# Mutating a nanobody against a Pseudobutyrivibrio DUF2019 protein

The target was a DUF2019 domain-containing protein from Pseudobutyrivibrio: MTKIKSIEEIISIFSDFAEIKRDVFEGGDYKKLNRYEKKLVKIFKSFEENEEYGYYCIDELLNSHDIVILNKVATYCLALNYRVDDAENILRNIRDSKECGMSSLEAKWSLESWKKNGKFVIYRI

The starting nanobody, numbered sequentially along its chain: EVQLVESGGGLVQAGGSLRLSCVASGIDFEDNIIAWYRQPPGNERDWVATIYREDTMYADSVKGRFTVSRDNAKNTLYLQMNSLEPEDTATYYCWDYMNNIWGQGTLVTVSS

Predicted complex (target, then binder):
């Protein structure tokens, strides 16, 4: 079992993820994003295994001003049934923002999936 | 692990048709949101179409010309492209939104 990461490491990893994802949408290397997602999968699994730790990390990440991070972490909230009302509000704000570009469509898709199924399943690996 | 592999790209004349495939492993297409994106040469990636269960969405530029569908028995997503125009020239990518995994892409070139 991999040791849990410090909150500073978690914040750094999510910040890097956001930069890499924006780069891909601007024409950058999709393979780098795919490899980096493997780190996020492991982090999410550690949140599932260590509920108190996961909620703490999510709470800290939800203080971010980065829309890409907020969008991703809101989906974690839905997947874990944690702070669902806050996650829905975040996703609605992103969906309705003209400045959120790629994230606006993703937020719309997440909300529609959540509404239709009453659950949100990620990282089924 | 989750993997997406696109195929079916090639050279086609304007007005023609082409069918792209995205074969997945390690993913349940039925309960997942899958999208097609395209990247024209020297440009950013543009959203093309999305399928989730029976619901489909399309970019305005392709409505009426492109159709997304899936075959759950083959774990395959399709993009049927009709009435192709030179501006449809791009590398087409399949994207699993919920796992945030991109395929390698397949090149479509539409000649006039």

Every structure and binding outcome here came from computation, and none was measured.

## 1. Y97K and N99P

We began in the binder's CDR3. Y97 lay against the target's E106, W109 and S110, hydrogen-bonding to S110 and the E106 backbone, while N99 bonded to the target's Y123 backbone.

Predicted binding by the Y97K/N99P variant trailed far behind that of the starting design. No reliable binding mode emerged. Lysine offers no ring for packing and proline constrains a loop, so either could have been responsible.

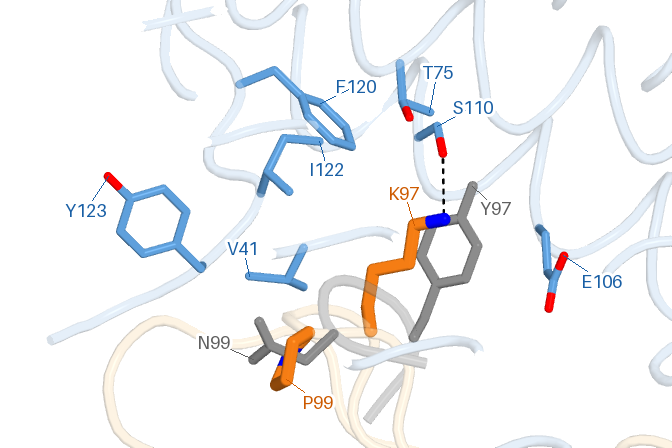
Y97K and N99P near target residues E106, S110 and Y123, with old side chains gray, new ones orange and the target's residues blue. Here and below, any dashes link polar atoms that lie close in one sampled model; the description keeps to bonds found in a majority of the models.

## 2. D55W and W95E

The binder's D55, in CDR2, formed a salt bridge with target K116. Its W95, in CDR3, rested against target F25, E106 and W109.

With D55W and W95E, the predictions said, the binder might well bind far less avidly. The model could not place it convincingly. A glutamate among aromatic rings and beside another acid seemed a poor fit, though the bulk at 55 may also have mattered.

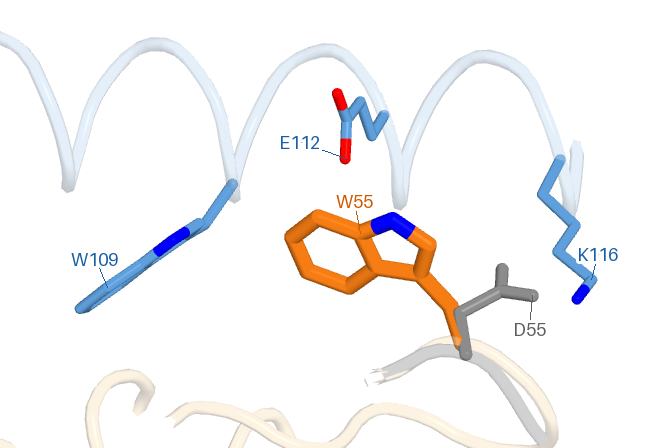
D55W, overlaid on the earlier design's pose, near target W109, E112 and K116.

## 3. I33E

Next came a single mutation in CDR1, where the binder's I33 touched target W109.

In terms of predicted binding, I33E made the binder far inferior to the current lead. Its position on the target became uncertain, probably because pressing a carboxylate against a tryptophan strips away water and offers little in return.

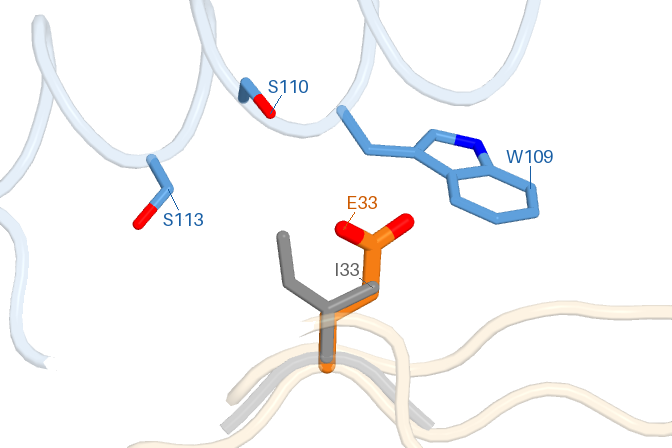
I33E, overlaid on the earlier design's pose, near target W109, S110 and S113.

## 4. D31Y and Y97F

The binder's D31, in CDR1, only grazed target R124. Y97 met target E106, W109 and S110 with both ring and hydroxyl.

Modelled binding by the D31Y/Y97F variant resembled that of the current lead, which we kept. Y31 found no lasting contact. F97 lost the hydrogen bonds but kept the packing, and the binder's Y37 and W47 picked up target M102. That suggested the ring mattered more than the hydroxyl.

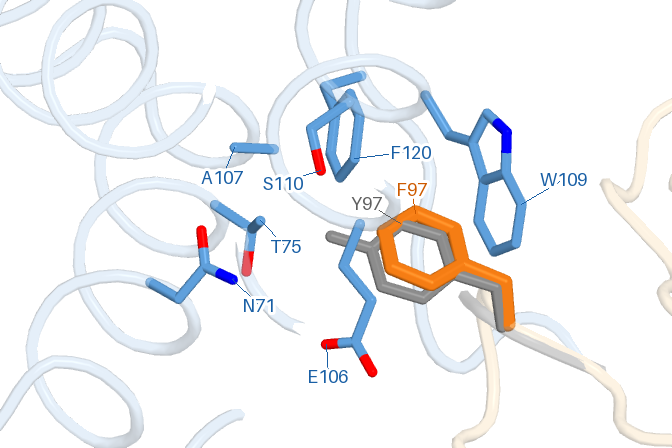
Y97F among target E106, W109 and S110.

## 5. M98Y and N99V

Back in CDR3, the binder's M98 leaned on target F120, and N99 held the target's Y123 backbone.

With M98Y and N99V, the binder was expected to bind less avidly. There was no trustworthy complex to inspect. Tyrosine may have been too bulky beside F120, or valine may have cost the hydrogen bond.

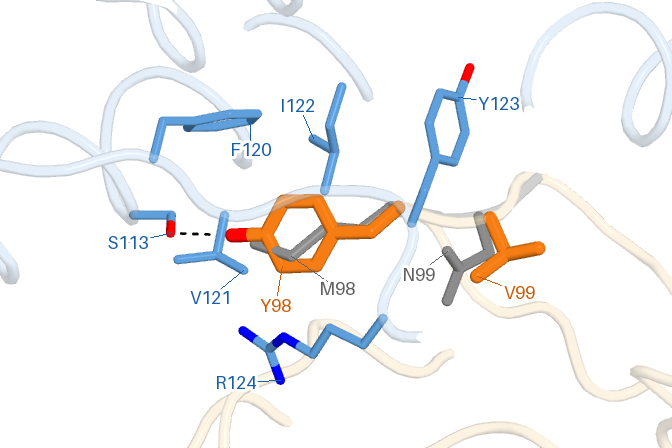
M98Y and N99V near target F120, V121 and Y123.

## 6. G26D and M98R

The binder's G26, in CDR1, brushed target R124, while M98 supplied nonpolar contact with target F120.

For binding the target, G26D with M98R left the binder far inferior in the prediction, and without a settled pose. A charge may have been unwelcome beside F120, but giving up the glycine's flexibility could also have contributed.

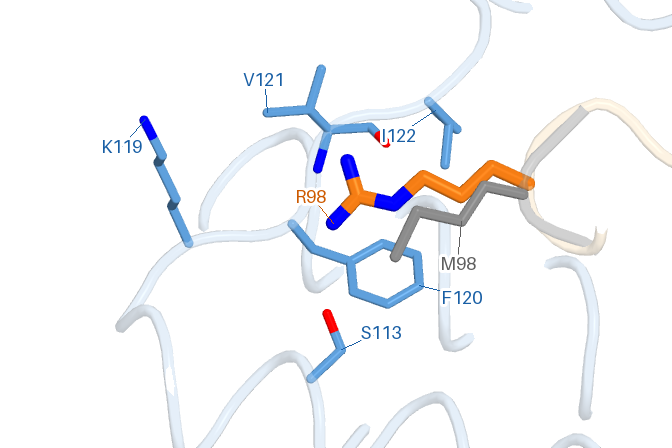
M98R, overlaid on the earlier design's pose, near target K119, F120 and I122.

## 7. M57R

In CDR2, the binder's M57 lay across target K108 and W109.

Computed binding by the M57R variant fell short of the current lead's. The arginine sat close to K108, so repulsion between positive charges was the likely cause. The binder also lost its D28 salt bridge to target R124, its A35 contact with W109 and its Y37 contact with F25.

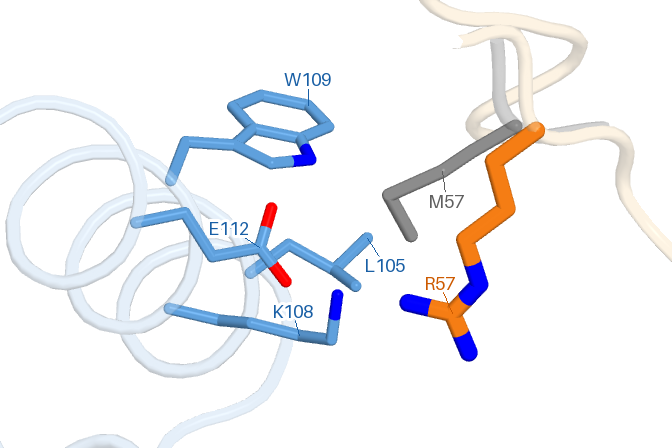
M57R beside target L105, K108 and W109.

## 8. T50Y and Y97R

Both the binder's T50, in CDR2, and its Y97 touched target W109, with Y97 also reaching E106 and S110.

With T50Y and Y97R, the binder was predicted to bind much less avidly, and no dependable pose appeared. Both variants with a positive charge at 97 had now fared badly, hinting that the ring was needed, although each carried a second mutation. Here Y50 may have crowded W109.

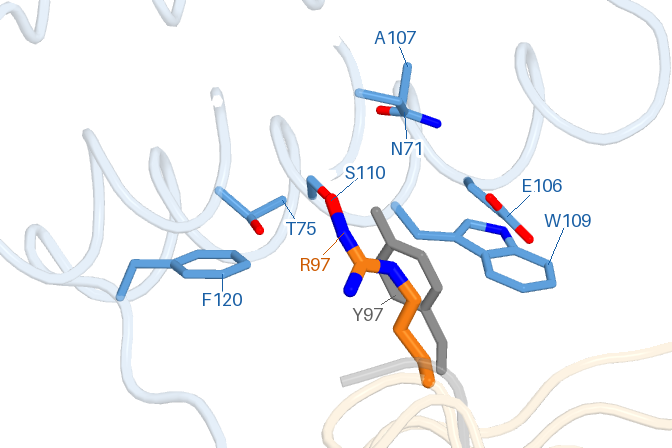
Y97R near target E106, W109 and S110.

## 9. N100D

The binder's N100, in CDR3, touched target E37 and hydrogen-bonded to it.

In terms of modelled binding, N100D made the binder superior, and this variant became the current lead. The aspartate formed salt bridges with target K21 and K72. Those two lysines apparently outweighed both the nearby negative charge of E37 and a lost contact between binder V2 and target I125.

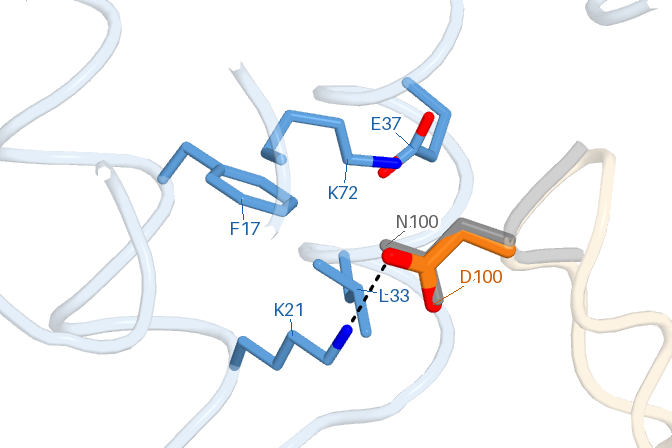
N100D among target K21, E37 and K72.

## 10. N32H and M98N

The binder's N32, in CDR1, scarcely reached target R124, and M98 still sat against target F120.

Predicted binding by the N32H/M98N variant surpassed that of the current lead, so both mutations were carried forward. H32 only skimmed target V121 and R124, while N98 hydrogen-bonded to the V121 backbone. Around target W109, the binder's Y52 and D55 gained contact as A35, W47 and W95 lost it. The new bond plausibly helped, but neither mutation was tested alone.

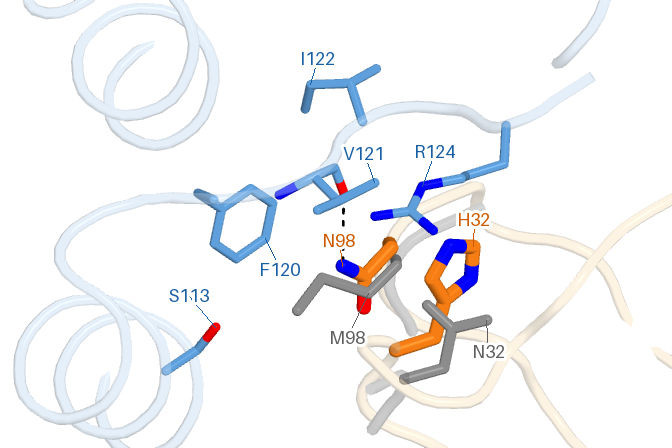
M98N and N32H near target F120, V121 and R124.

## 11. D28T, N98Q and D100N

In the current lead, D28 was barely within reach of target R124, N98 bonded to the target's V121 backbone, and D100 paired with target K21 and K72.

With D28T, N98Q and D100N, the model suggested, the binder might well bind far less avidly. T28 made no steady contact. Q98 kept the V121 bond and added contacts with target F120 and Y123, while N100 returned to target E37. Losing the lysine salt bridges was the likeliest cause, given the earlier result for N100D alone.

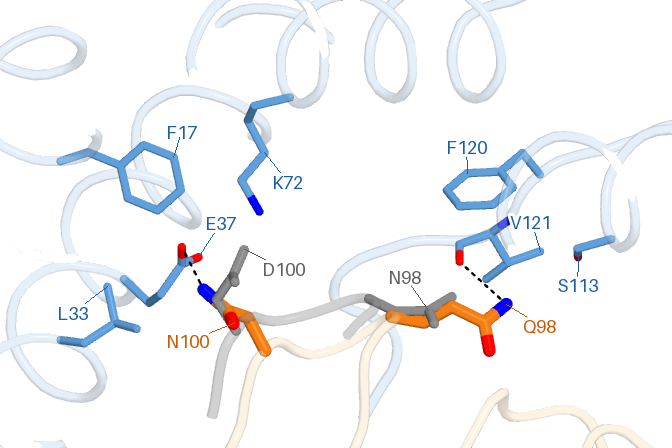
D100N and N98Q near target E37, K72, F120 and V121.

## 12. D31N, H32N and N98H

The binder's D31 now formed a salt bridge with target R124. H32 lightly touched target V121 and R124, and N98 held the V121 backbone.

As for predicted binding, D31N, H32N and N98H together made the binder inferior to the current lead. Neither new asparagine held on to the target, while H98 kept the V121 bond and touched F120. The lost salt bridge may have mattered, or the ring at 98 may have fitted awkwardly.

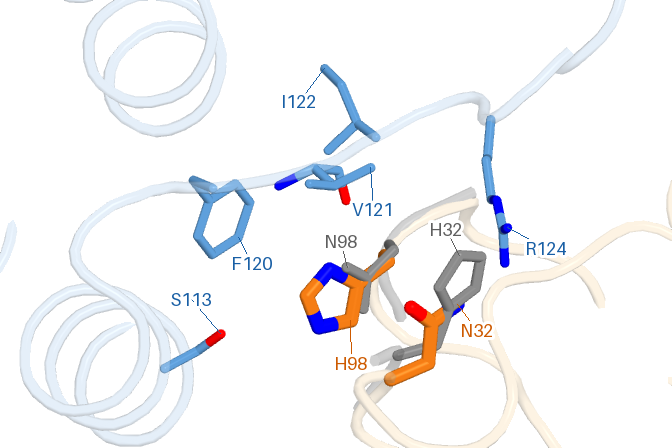
N98H and H32N near target F120, V121 and R124.

## 13. D28W, F29I and D55G

In CDR1, the binder's D28 grazed target R124 and F29 had no regular partner. In CDR2, D55 touched target W109 and paired with K116.

Computed binding by the D28W/F29I/D55G variant exceeded that of the current lead, and we kept all three mutations. None of the new residues touched the target consistently. The binder's A35 and W47 regained W109, and Y52 shifted toward target E112. The contacts did not clearly explain the gain, but the K116 salt bridge appeared dispensable.

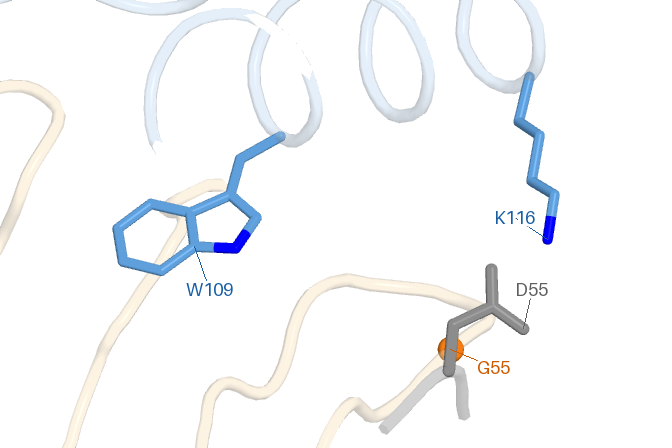
D55G near target W109 and K116.

## 14. I33T and N98L

The binder's I33 rested on target W109 and S113. N98 touched target F120 and bonded to V121 and, through its own backbone, to K72.

With I33T and N98L, the binder was expected to bind more avidly, and this became the current lead. The small, uncharged T33 stayed against W109. L98 gave up the V121 bond, kept the K72 bond, and nestled among target T75, F120 and I122. Filling that largely nonpolar patch probably helped, though the two mutations shared the credit.

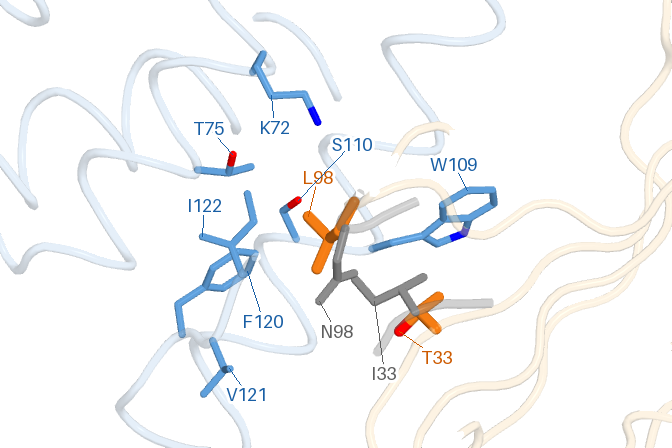
N98L and I33T near target T75, W109, F120 and I122.

## 15. A35M and D100Y

The binder's A35, in CDR1, sat against target W109. D100 touched target F17 and L33 and bridged K21 and K72.

In terms of modelled binding, A35M with D100Y made the binder far inferior, with no credible docked structure. Tyrosine could not have kept the salt bridges, and methionine may have overfilled the space beside W109.

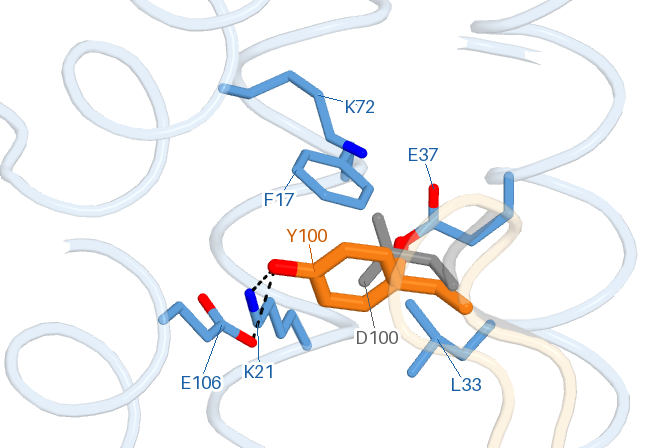
D100Y among target F17, K21, L33 and K72.

## 16. G26H

The binder's G26 made only glancing contact with target R124.

Predicted binding by the G26H variant was much like that of the current lead, which stayed in place. The histidine just brushed target I125, and binder Y52 lost its packing against target W109 and E112. Position 26 was presumably too peripheral to add much.

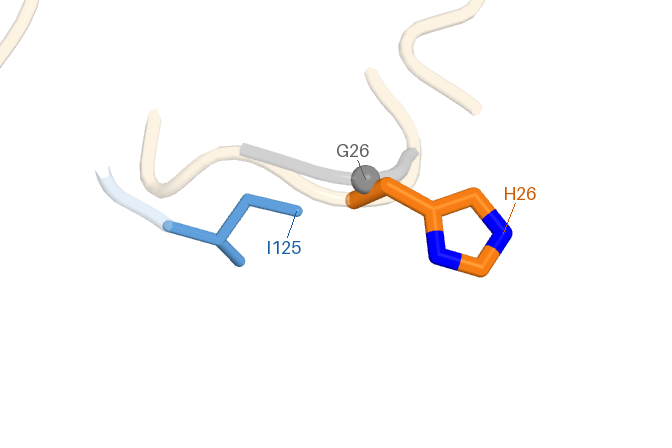
G26H beside target I125.

## What this target wanted

The best design came from variant 14 and carried D28W, F29I, N32H, I33T, D55G, M98L and N100D. It was predicted to bind far better than the start, with a confidently modelled interface.

Its sequence: EVQLVESGGGLVQAGGSLRLSCVASGIWIEDHTIAWYRQPPGNERDWVATIYREGTMYADSVKGRFTVSRDNAKNTLYLQMNSLEPEDTATYYCWDYLNDIWGQGTLVTVSS

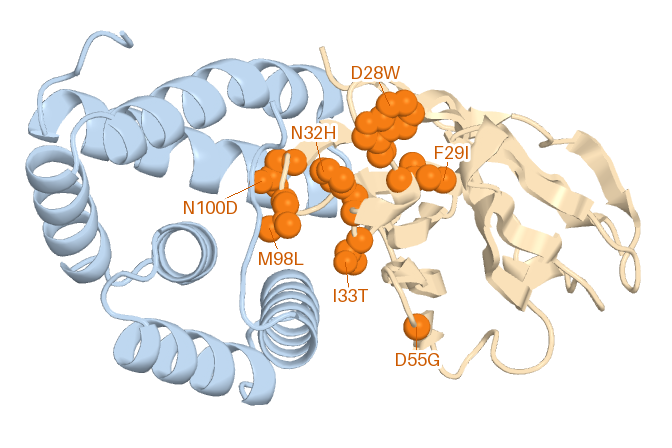
The final complex, with the target pale blue, the binder pale orange and side chains differing from the start as orange spheres.

The predictions favored covering two aromatic residues on the target. W109 was surrounded by the binder's small, uncharged T33, A35 and T50 and its aromatic Y37, W47, Y52, W95 and Y97. Target F25 met the binder's Y37, R45, W95 and W102.

In CDR3, the models preferred an aromatic ring at 97, with the hydroxyl apparently optional, and leucine at 98 against target F120 and I122. The clearest gain from a single mutation was aspartate at 100, between target K21 and K72.

The predictions argued against a negative charge at binder position 33, a positive one at 57 beside target K108, and any loss of the acid at 100. Less certainly, since these mutations came in pairs, they discouraged charges at 95, 97 and 98, extra bulk at 35 and 50, and proline or valine at 99.